# Mutating a minibinder against a STAS domain-containing protein

Target, a STAS domain-containing protein: MGLAGARGVVRLVNTSGRGVLCLAGDVTEQVVAEFHTDHGREPHPVDAVDAGSVTAPSPAALDLVLDHLDAAARQGRVITVRRSPAVVRLLATARRT

Starting binder: PPFPGFFLELRVSTAGLEEALERFLAELRSLDLSRFSPEEREAIARDIRFTEMFISRIRARAA

Modelled complex:
């Protein structure tokens, strides 16, 4: 565990069959493995991925996201990927001139 | 209703995702960092790094 970073989390926020895959913090291979233990390896139906609070993704975390996006695409679903709101605001500010 | 999230809409494939990420990366790299605070520069740098890592991972999986 890194002393400088918070241990990461992956959560599936799912209500009434619609879900958001949420990732935050230092999302290591072990964090992803624990998510799989709790929820299985098969991608869940999600409408969005929220990675705006991730401080460090592992290759396993990137694979987790991509597996969910691939599964959604095979089902013909439109997916929203959320990025850091702070950077979105900075880009909008830079364009105002 | 919930805000729609990022301005990227992913329709059907990871190939479309790679192009969207490359366009986003180009926008981030075009920013004049001298106009931003150190905290803002760090947020931009982190998003550049994460975007590069996503693109690299997409390419690695396609190979």
């Amino acid at each position: 565990m890194g002393l400088a970073g918070a241990r990461g989390v992956v959560r599936l926020v799912n209500t009434s069959g619609r879900g958001v895959l949420c990732l935050a913090g230092d999302v290591t291979e072990q964090v992803v493995a624990e998510f799989h233990t709790d929820h299985g390896r098969e991608p869940h139906p999600v409408d969005a991925v929220d990675a705006g609070s991730v401080t460090a993704p592992s290759p396993a975390a990137l694979d987790l996201v991509l597996d969910h996006l691939d599964a959604a695409a095979r089902q013909g679903r439109v997916i929203t990927v959320r990025r850091s709101p702070a950077v979105v605001r900075l880009l909008a500010t830079a364009r105002r001139t | 209703p919930p805000f729609p999230g990022f301005f990227l809409e992913l329709r059907v494939s990871t190939a479309g995702l790679e192009e969207a990420l490359e366009r986003f990366l180009a926008e981030l790299r075009s920013l004049d960092l001298s106009r931003f605070s150190p905290e803002e520069r760090e947020a931009i740098a982190r998003d550049i790094r994460f975007t590069e890592m996503f693109i690299s991972r997409i390419r690695a999986r396609a190979a």

All structures and binding effects here are computed estimates that await experimental confirmation.

## Variant 1

The binder's Phe7, a strand residue with no steady target contact, is mutated to Glu. Bearing this substitution, the binder is predicted to bind more strongly, and it becomes the incumbent, the design on which further mutations are made. Glu7 rests against the target's Thr80, and binder Phe50 gains contact with target Ala51. A polar side chain may suit this site better than an unused aromatic ring.

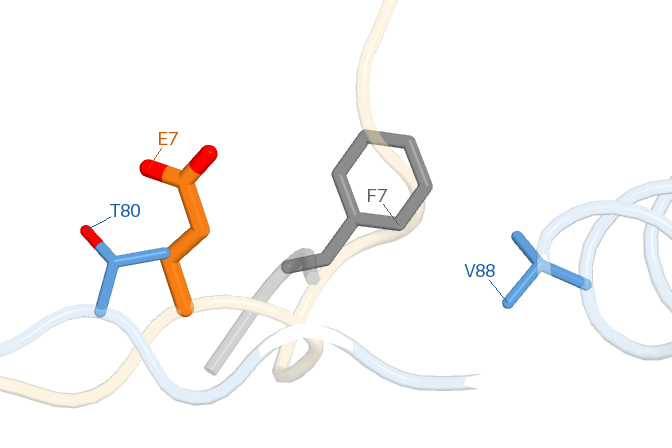
Phe7 to Glu beside target Thr80 and Val88, with the old side chain gray, the new one orange and target residues blue. In every panel, a dashed line is a polar contact in that particular model; a bond that most other predictions lack is treated as absent in the text.

## Variant 2

Arg61 to Asn replaces a residue in the binder's second helix that forms salt bridges with target Asp63, Asp67 and Asp70, hydrogen-bonds to the Asp63 backbone and lies against Leu66. The mutation is a large predicted setback for binding, and the incumbent stays. Asn61 manages only a hydrogen bond to target Asp63, and binder Phe24 loses target Leu91. Asn probably lacks both the reach and the charge for this acidic patch.

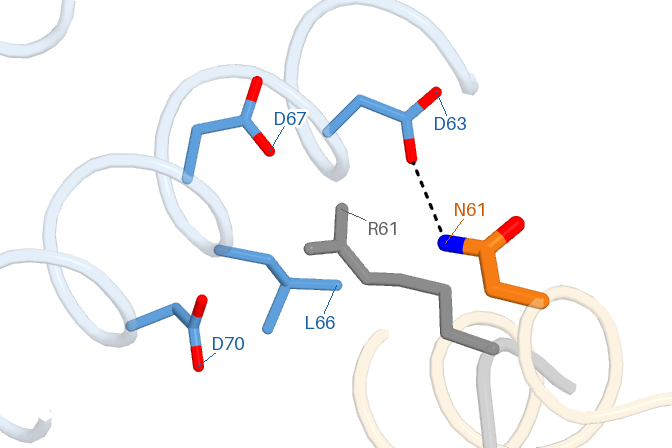
Arg61 to Asn, with target Asp63, Leu66, Asp67 and Asp70.

## Variant 3

Phe3 to Trp and Phe6 to Gly alter the binder's N-terminal loop. Phe3 contacts target Val88, Leu91 and Arg95, while Phe6 contacts target Arg82, Arg83 and Val88. With both mutations, predicted association is on par with the incumbent, which is retained. Trp3 only grazes target Val88, but Gly6 forms a backbone hydrogen bond with target Arg83, and binder Glu7 reaches target Arg82. These gains may offset the lost packing.

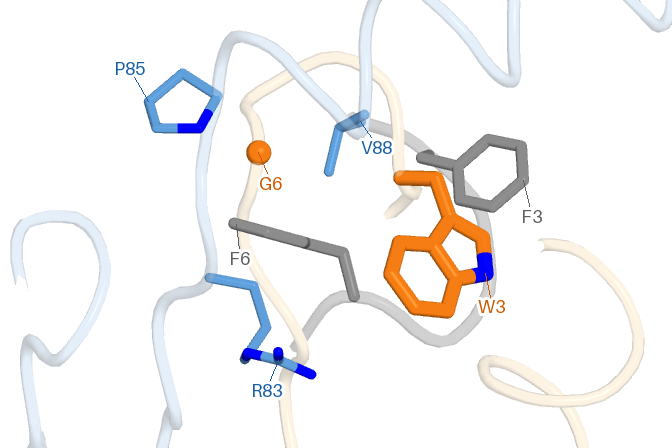
Phe6 to Gly and Phe3 to Trp near target Arg83, Pro85 and Val88, with the old binder overlaid on the new pose.

## Variant 4

Leu8 to Val shortens a strand residue that brushes target Ile79 and Thr80, and Ile58 to Val trims one resting on target Leu66. The binder is expected to bind with about unchanged strength, so neither is kept. Val8 brushes target Thr80 and Val81, and Val58 still meets target Leu66, suggesting that the removed bulk contributes little.

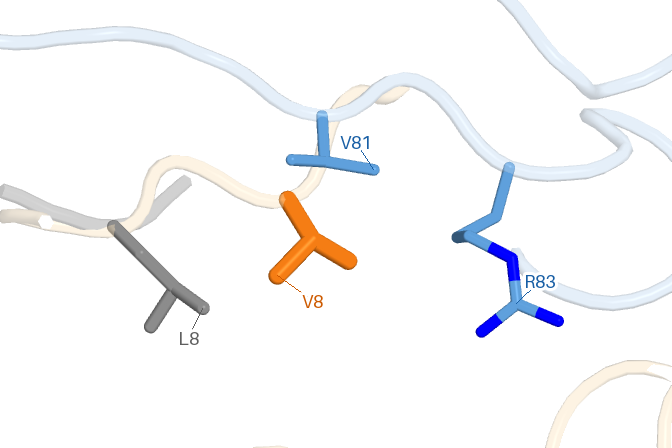
Leu8 to Val near target Val81 and Arg83, with the old binder overlaid on the new pose.

## Variant 5

Phe3 to Gly removes the ring contacting target Val88, Leu91 and Arg95, while Val12 to Tyr enlarges a loop residue grazing target Ala73. The pair is a neutral change for computed binding and is dropped. Gly3 has no steady contact, and binder Phe6 loses target Val88. Tyr12 may compensate through a backbone hydrogen bond with target Ala73 and packing against Gly76.

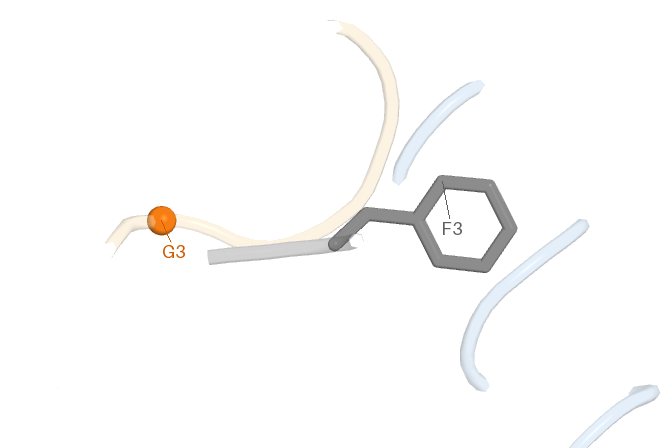
Phe3 to Gly, with the old binder overlaid on the new pose and no target residue close enough to draw.

## Variant 6

The binder's helices receive Phe24 to Ser, Leu28 to Val, Arg46 to Glu and Ile58 to Val. On the target, Phe24 touches Arg83 and Leu91, Leu28 touches Leu91, Arg46 touches Thr55, and Ile58 touches Leu66. Modelled association is disfavored relative to the incumbent, which stands. Ser24 hydrogen-bonds to target Arg83 but misses Leu91, Glu46 hardly reaches target Thr55, and both valines keep their partners. Reduced packing may be responsible, though no single mutation can be blamed.

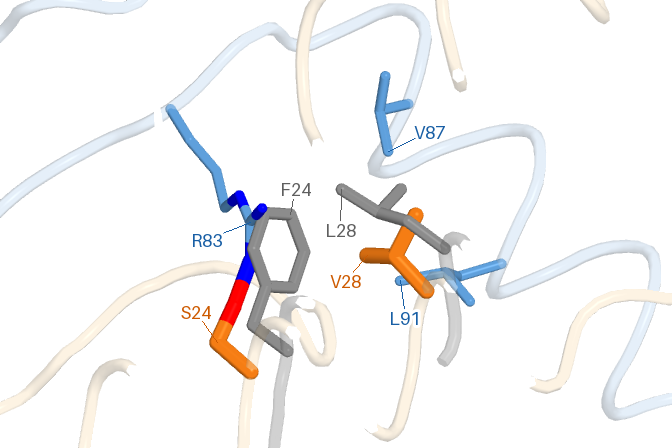
Phe24 to Ser and Leu28 to Val, with target Arg83, Val87 and Leu91.

## Variant 7

Leu33 to Glu changes a loop residue without steady target contact. Arg57 to Gln changes a helix residue that lies on target Leu62 and Leu66 and forms a salt bridge with Asp63. The binder is predicted to bind about as strongly as before, and the incumbent remains. Glu33 stays unengaged, while Gln57 hydrogen-bonds to target Asp63 and packs against it, Pro59, Leu62 and Leu66. A long, neutral polar side chain apparently can stand in for Arg here.

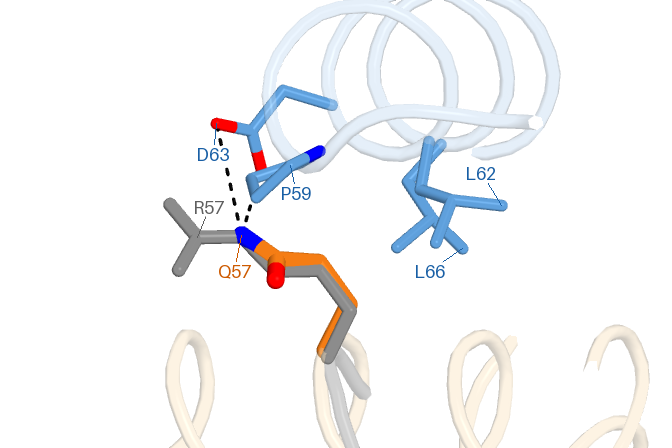
Arg57 to Gln, with target Pro59, Leu62, Asp63 and Leu66.

## Variant 8

Phe6 to Gly, now alone, removes the ring lying against target Arg82, Arg83 and Val88. It is a neutral change for predicted binding and is not adopted. Gly6 only skims target Arg83 and Val88, so the ring seems to contribute little despite its contacts.

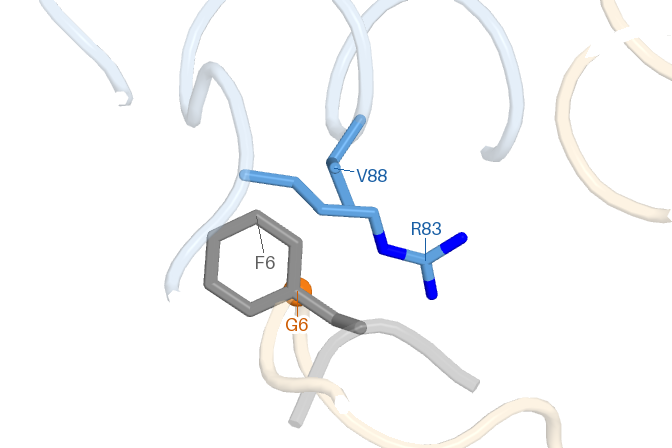
Phe6 to Gly near target Arg83 and Val88, with the old binder overlaid on the new pose.

## Variant 9

Phe3 to Asp replaces the ring on target Val88, Leu91 and Arg95. Phe50 to Tyr adds a hydroxyl to a second-helix ring on target Ala51, Val54 and Pro57. For this binder, computed association is less favorable than for the incumbent, so both are discarded. Asp3 disengages, while Tyr50 contacts target Thr55 and Pro57 and hydrogen-bonds to the Thr55 backbone. Binder Phe6, Arg46 and Met53 lose target Val88, Thr55 and Pro57, respectively. The hydroxyl may pull the ring off a nonpolar patch, but its effect is not isolated.

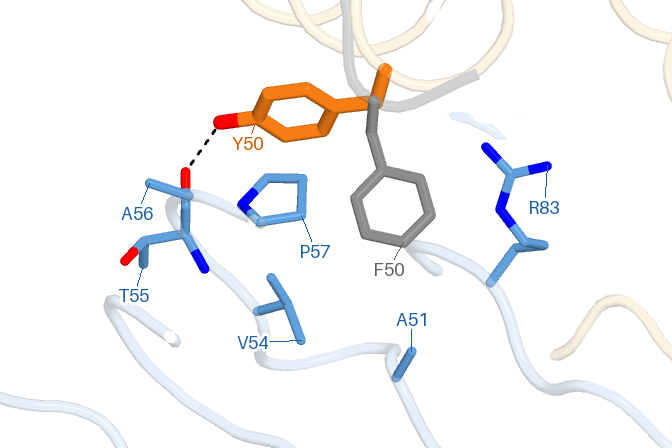
Phe50 to Tyr, with target residues including Ala51, Val54, Thr55 and Pro57.

## Variant 10

Phe3 to Leu and Phe6 to Ile replace loop rings that together cover target Arg82, Arg83, Val88, Leu91 and Arg95. Glu27 to Asp shortens the salt-bridge partner of target Arg95, and Glu40 to Arg reverses a charge resting on target Leu90. The binder is expected to bind less strongly, and the incumbent holds. Asp27 and Arg40 preserve those contacts, but Leu3 and Ile6 merely graze target Ala92 and Val88, respectively. Binder Leu8 and Glu9 gain contacts, while Glu7 loses target Thr80 and Leu10 loses target Leu69. A looser loop and shifted strand could explain the decline.

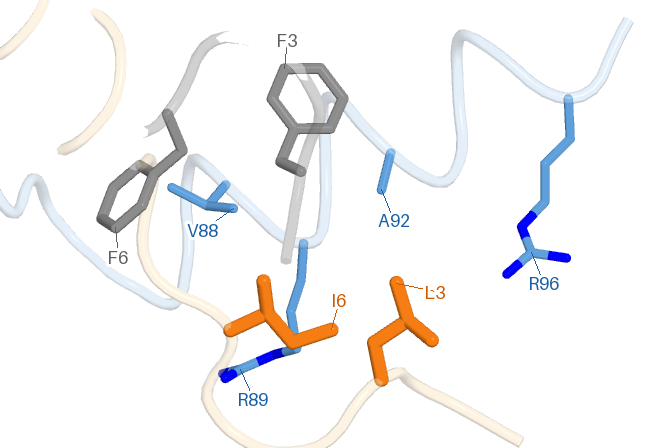
Phe6 to Ile and Phe3 to Leu near target Val88, Arg89, Ala92 and Arg96, with the old binder overlaid on the new pose.

## Variant 11

Glu40 to Asp shortens the second-helix residue touching target Leu90. The mutation is neutral for modelled binding and is not kept. Asp40 maintains that contact, although binder Leu10 loses target Leu69. Side-chain length seems to matter little here.

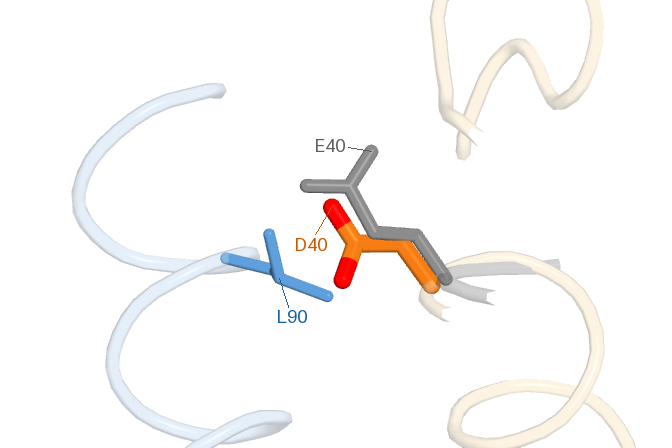
Glu40 to Asp, with target Leu90.

## Variant 12

This variant combines Phe6 to Gly, Glu9 to Arg, Phe24 to Gln and Asp47 to Ala. Phe6 touches target Arg82, Arg83 and Val88, Glu9 touches target Val78, and Phe24 touches target Arg83 and Leu91. Asp47 forms a salt bridge with target Arg83 and meets Val87. Predicted association is favored over the incumbent, and all four mutations are carried forward.

Gln24 hydrogen-bonds to target Arg83 and packs against Val87, while Gly6, Arg9 and Ala47 make only glancing contacts. Binder Glu7 gains target Arg82, Phe50 loses target Ala51, and Thr51 loses its hydrogen bond to target Arg83. Gln24 may offer that arginine a better-placed partner, but the credit belongs to the set.

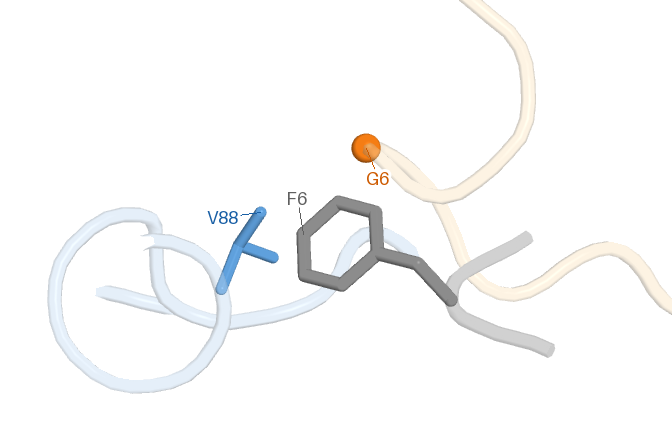
Phe6 to Gly near target Val88, with the old binder overlaid on the new pose.

## Variant 13

Ser13 to Pro alters a loop residue that skims target Ala73. Bearing it, the binder is predicted to bind less strongly, so the incumbent stays. Pro13 makes the same light contact, binder Met53 gains target Leu62, and Gln24 loses target Val87. These small shifts do not clearly explain the result.

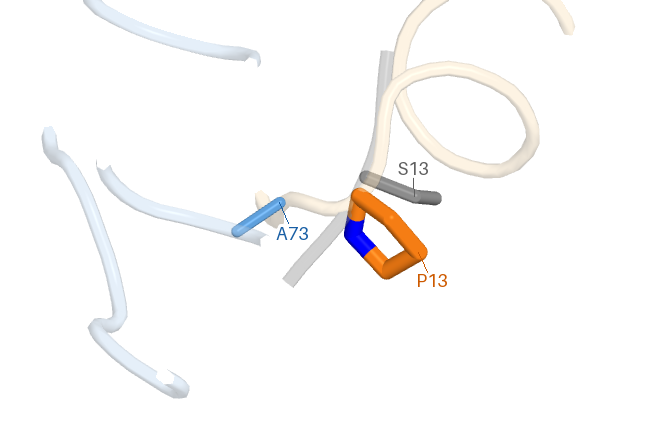
Ser13 to Pro, with target Ala73.

## Variant 14

Leu8 to Gln, Arg11 to Glu, Phe54 to Trp and Arg57 to Ile arrive together. Leu8 pairs its backbone with target Val81, Arg11 rests on target Val78, Phe54 covers target Leu62, Val65 and Leu66, and Arg57 engages target Leu62, Asp63 and Leu66. The set is a large setback for computed binding and is discarded. No reliable bound arrangement emerges, so new contacts cannot be read. Trp may crowd the hydrophobic patch and Ile cannot hydrogen-bond to target Asp63, but the cause is unresolved.

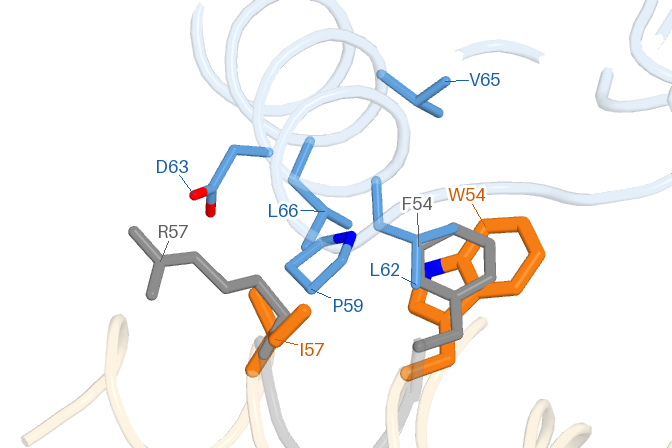
Arg57 to Ile and Phe54 to Trp, with target Pro59, Leu62, Asp63, Val65 and Leu66.

## Variant 15

Val12 to Asn and Ser13 to Pro change neighbors that both brush target Ala73. Modelled association is level with the incumbent, which is retained. Asn12 has no steady contact, Pro13 settles against target Leu69, Ala73 and Ile79, and binder Thr14 hydrogen-bonds to target Asp70. Asn12 appears to offset the cost of proline alone, perhaps by letting the loop reposition.

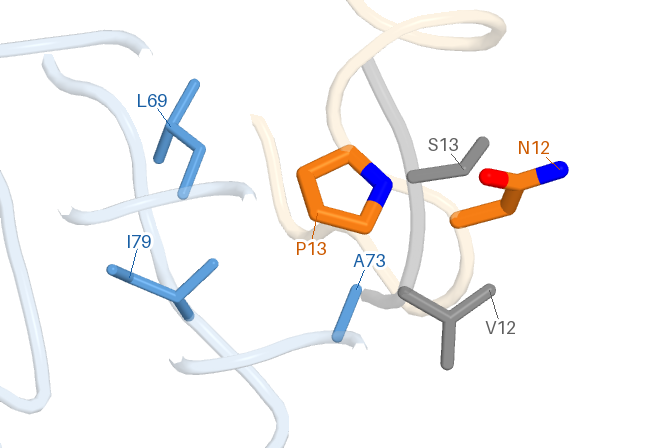
Ser13 to Pro and Val12 to Asn, with target Leu69, Ala73 and Ile79.

## Variant 16

Phe54 to Ala removes the ring covering target Leu62, Val65 and Leu66. The binder is expected to bind more weakly, and Phe54 stays. Ala54 scarcely reaches target Leu62. Binder Glu7 trades target Thr80 and Arg82 for a hydrogen bond with Arg83, and binder Leu8 gains target Arg82 and Arg83. These adjustments apparently cannot replace the lost hydrophobic packing.

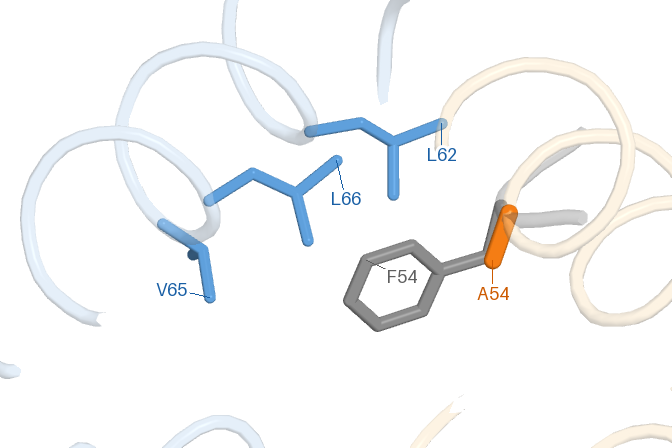
Phe54 to Ala, with target Leu62, Val65 and Leu66.

## Variant 17

Arg57 to Asn shortens the side chain that lies across target Leu62 and Leu66 and pairs with Asp63. It is a large predicted setback and is rejected. The binder can no longer be placed on the target with confidence. Since the uncharged Gln was tolerated in an earlier incumbent, lost reach is a likelier cause than lost charge.

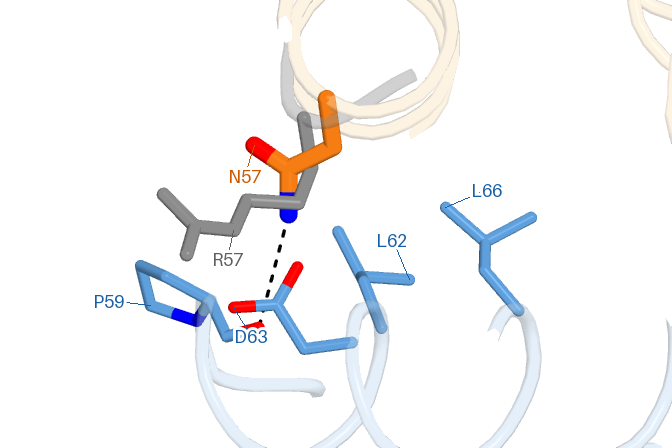
Arg57 to Asn, with target Pro59, Leu62, Asp63 and Leu66.

## Variant 18

Gly6 to Phe, Arg9 to Glu and Gln24 to Phe restore starting residues, alongside Leu8 to Phe. Gly6 skims target Arg83 and Val88, Arg9 skims target Ile79 and Thr80, Gln24 engages target Arg83 and Val87, and Leu8 pairs with target Val81. Computed association is disfavored relative to the incumbent, which stands. Phe6 finds no steady partner, Glu9 touches target Thr80, and Phe24 covers target Arg83, Val87 and Leu91. Phe8 meets target Arg83, and binder Met53 gains target Leu62. The hydrogen bonds lost at positions 8 and 24 may outweigh this added packing.

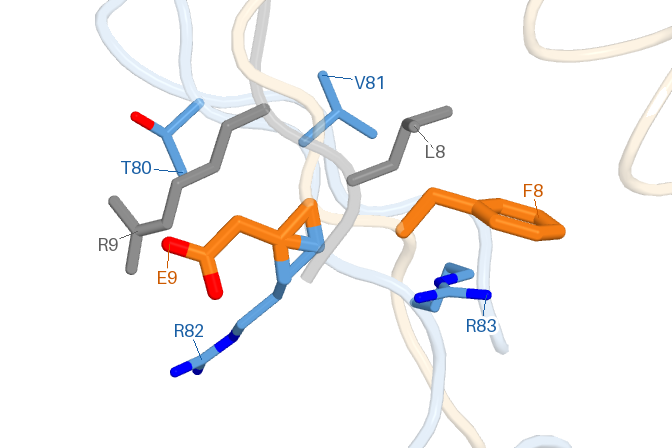
Leu8 to Phe and Arg9 to Glu near target Thr80, Val81, Arg82 and Arg83, with the old binder overlaid on the new pose.

## Variant 19

Phe3 to Trp enlarges a loop residue that now lacks steady target contact, and Ala43 to Glu extends a second-helix residue grazing target Leu90. Bearing both, the binder is predicted to bind more strongly and becomes the incumbent. Trp3 lies against target Val81 and Arg83, and Glu43 forms a salt bridge with target Arg89. The broader ring, the charge pair or both could supply the gain.

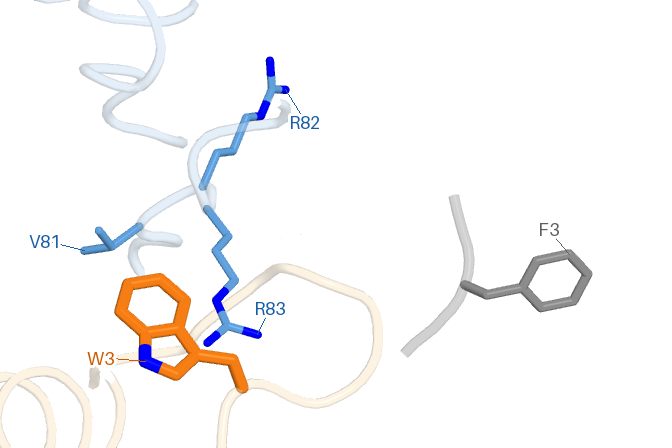
Phe3 to Trp near target Val81, Arg82 and Arg83, with the old binder overlaid on the new pose.

## The final design and what the target favors

Variant 19 is the best design overall: PPWPGGELRLRVSTAGLEEALERQLAELRSLDLSRFSPEEREEIARAIRFTEMFISRIRARAA

It carries Phe3 to Trp, Phe6 to Gly, Phe7 to Glu, Glu9 to Arg, Phe24 to Gln, Ala43 to Glu and Asp47 to Ala. Its predicted binding is far better than the starting binder's, and its interface is confidently modelled.

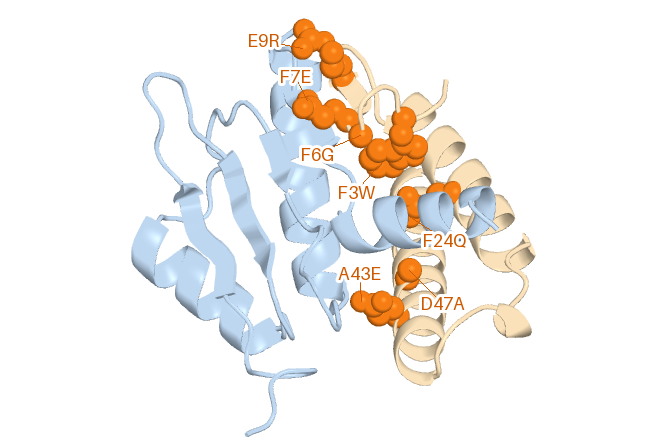
The final complex, with the target pale blue, the binder pale orange and side chains that differ from the start as orange spheres.

The predictions favor a binder anchored by its second helix. Position 61 suits a long, positive side chain facing target Asp63, Asp67 and Asp70. Position 57 suits Arg or Gln, long enough to cross target Leu62 and Leu66 and bond to Asp63. Phe54 supplies hydrophobic bulk on target Leu62, Val65 and Leu66, and, less certainly, Phe50 suits target Val54 and Pro57.

They also favor backbone pairing of binder Gly6, Leu8 and Leu10 with target Arg83, Val81 and Ile79, respectively, and Glu over Phe at position 7. Gln24 and Trp3 near target Arg83, and Glu43 opposite target Arg89, are supported only as parts of combinations. The predictions argue against Asn at 57 or 61, Ala at 54, and Pro at 13 while Val12 remains beside it.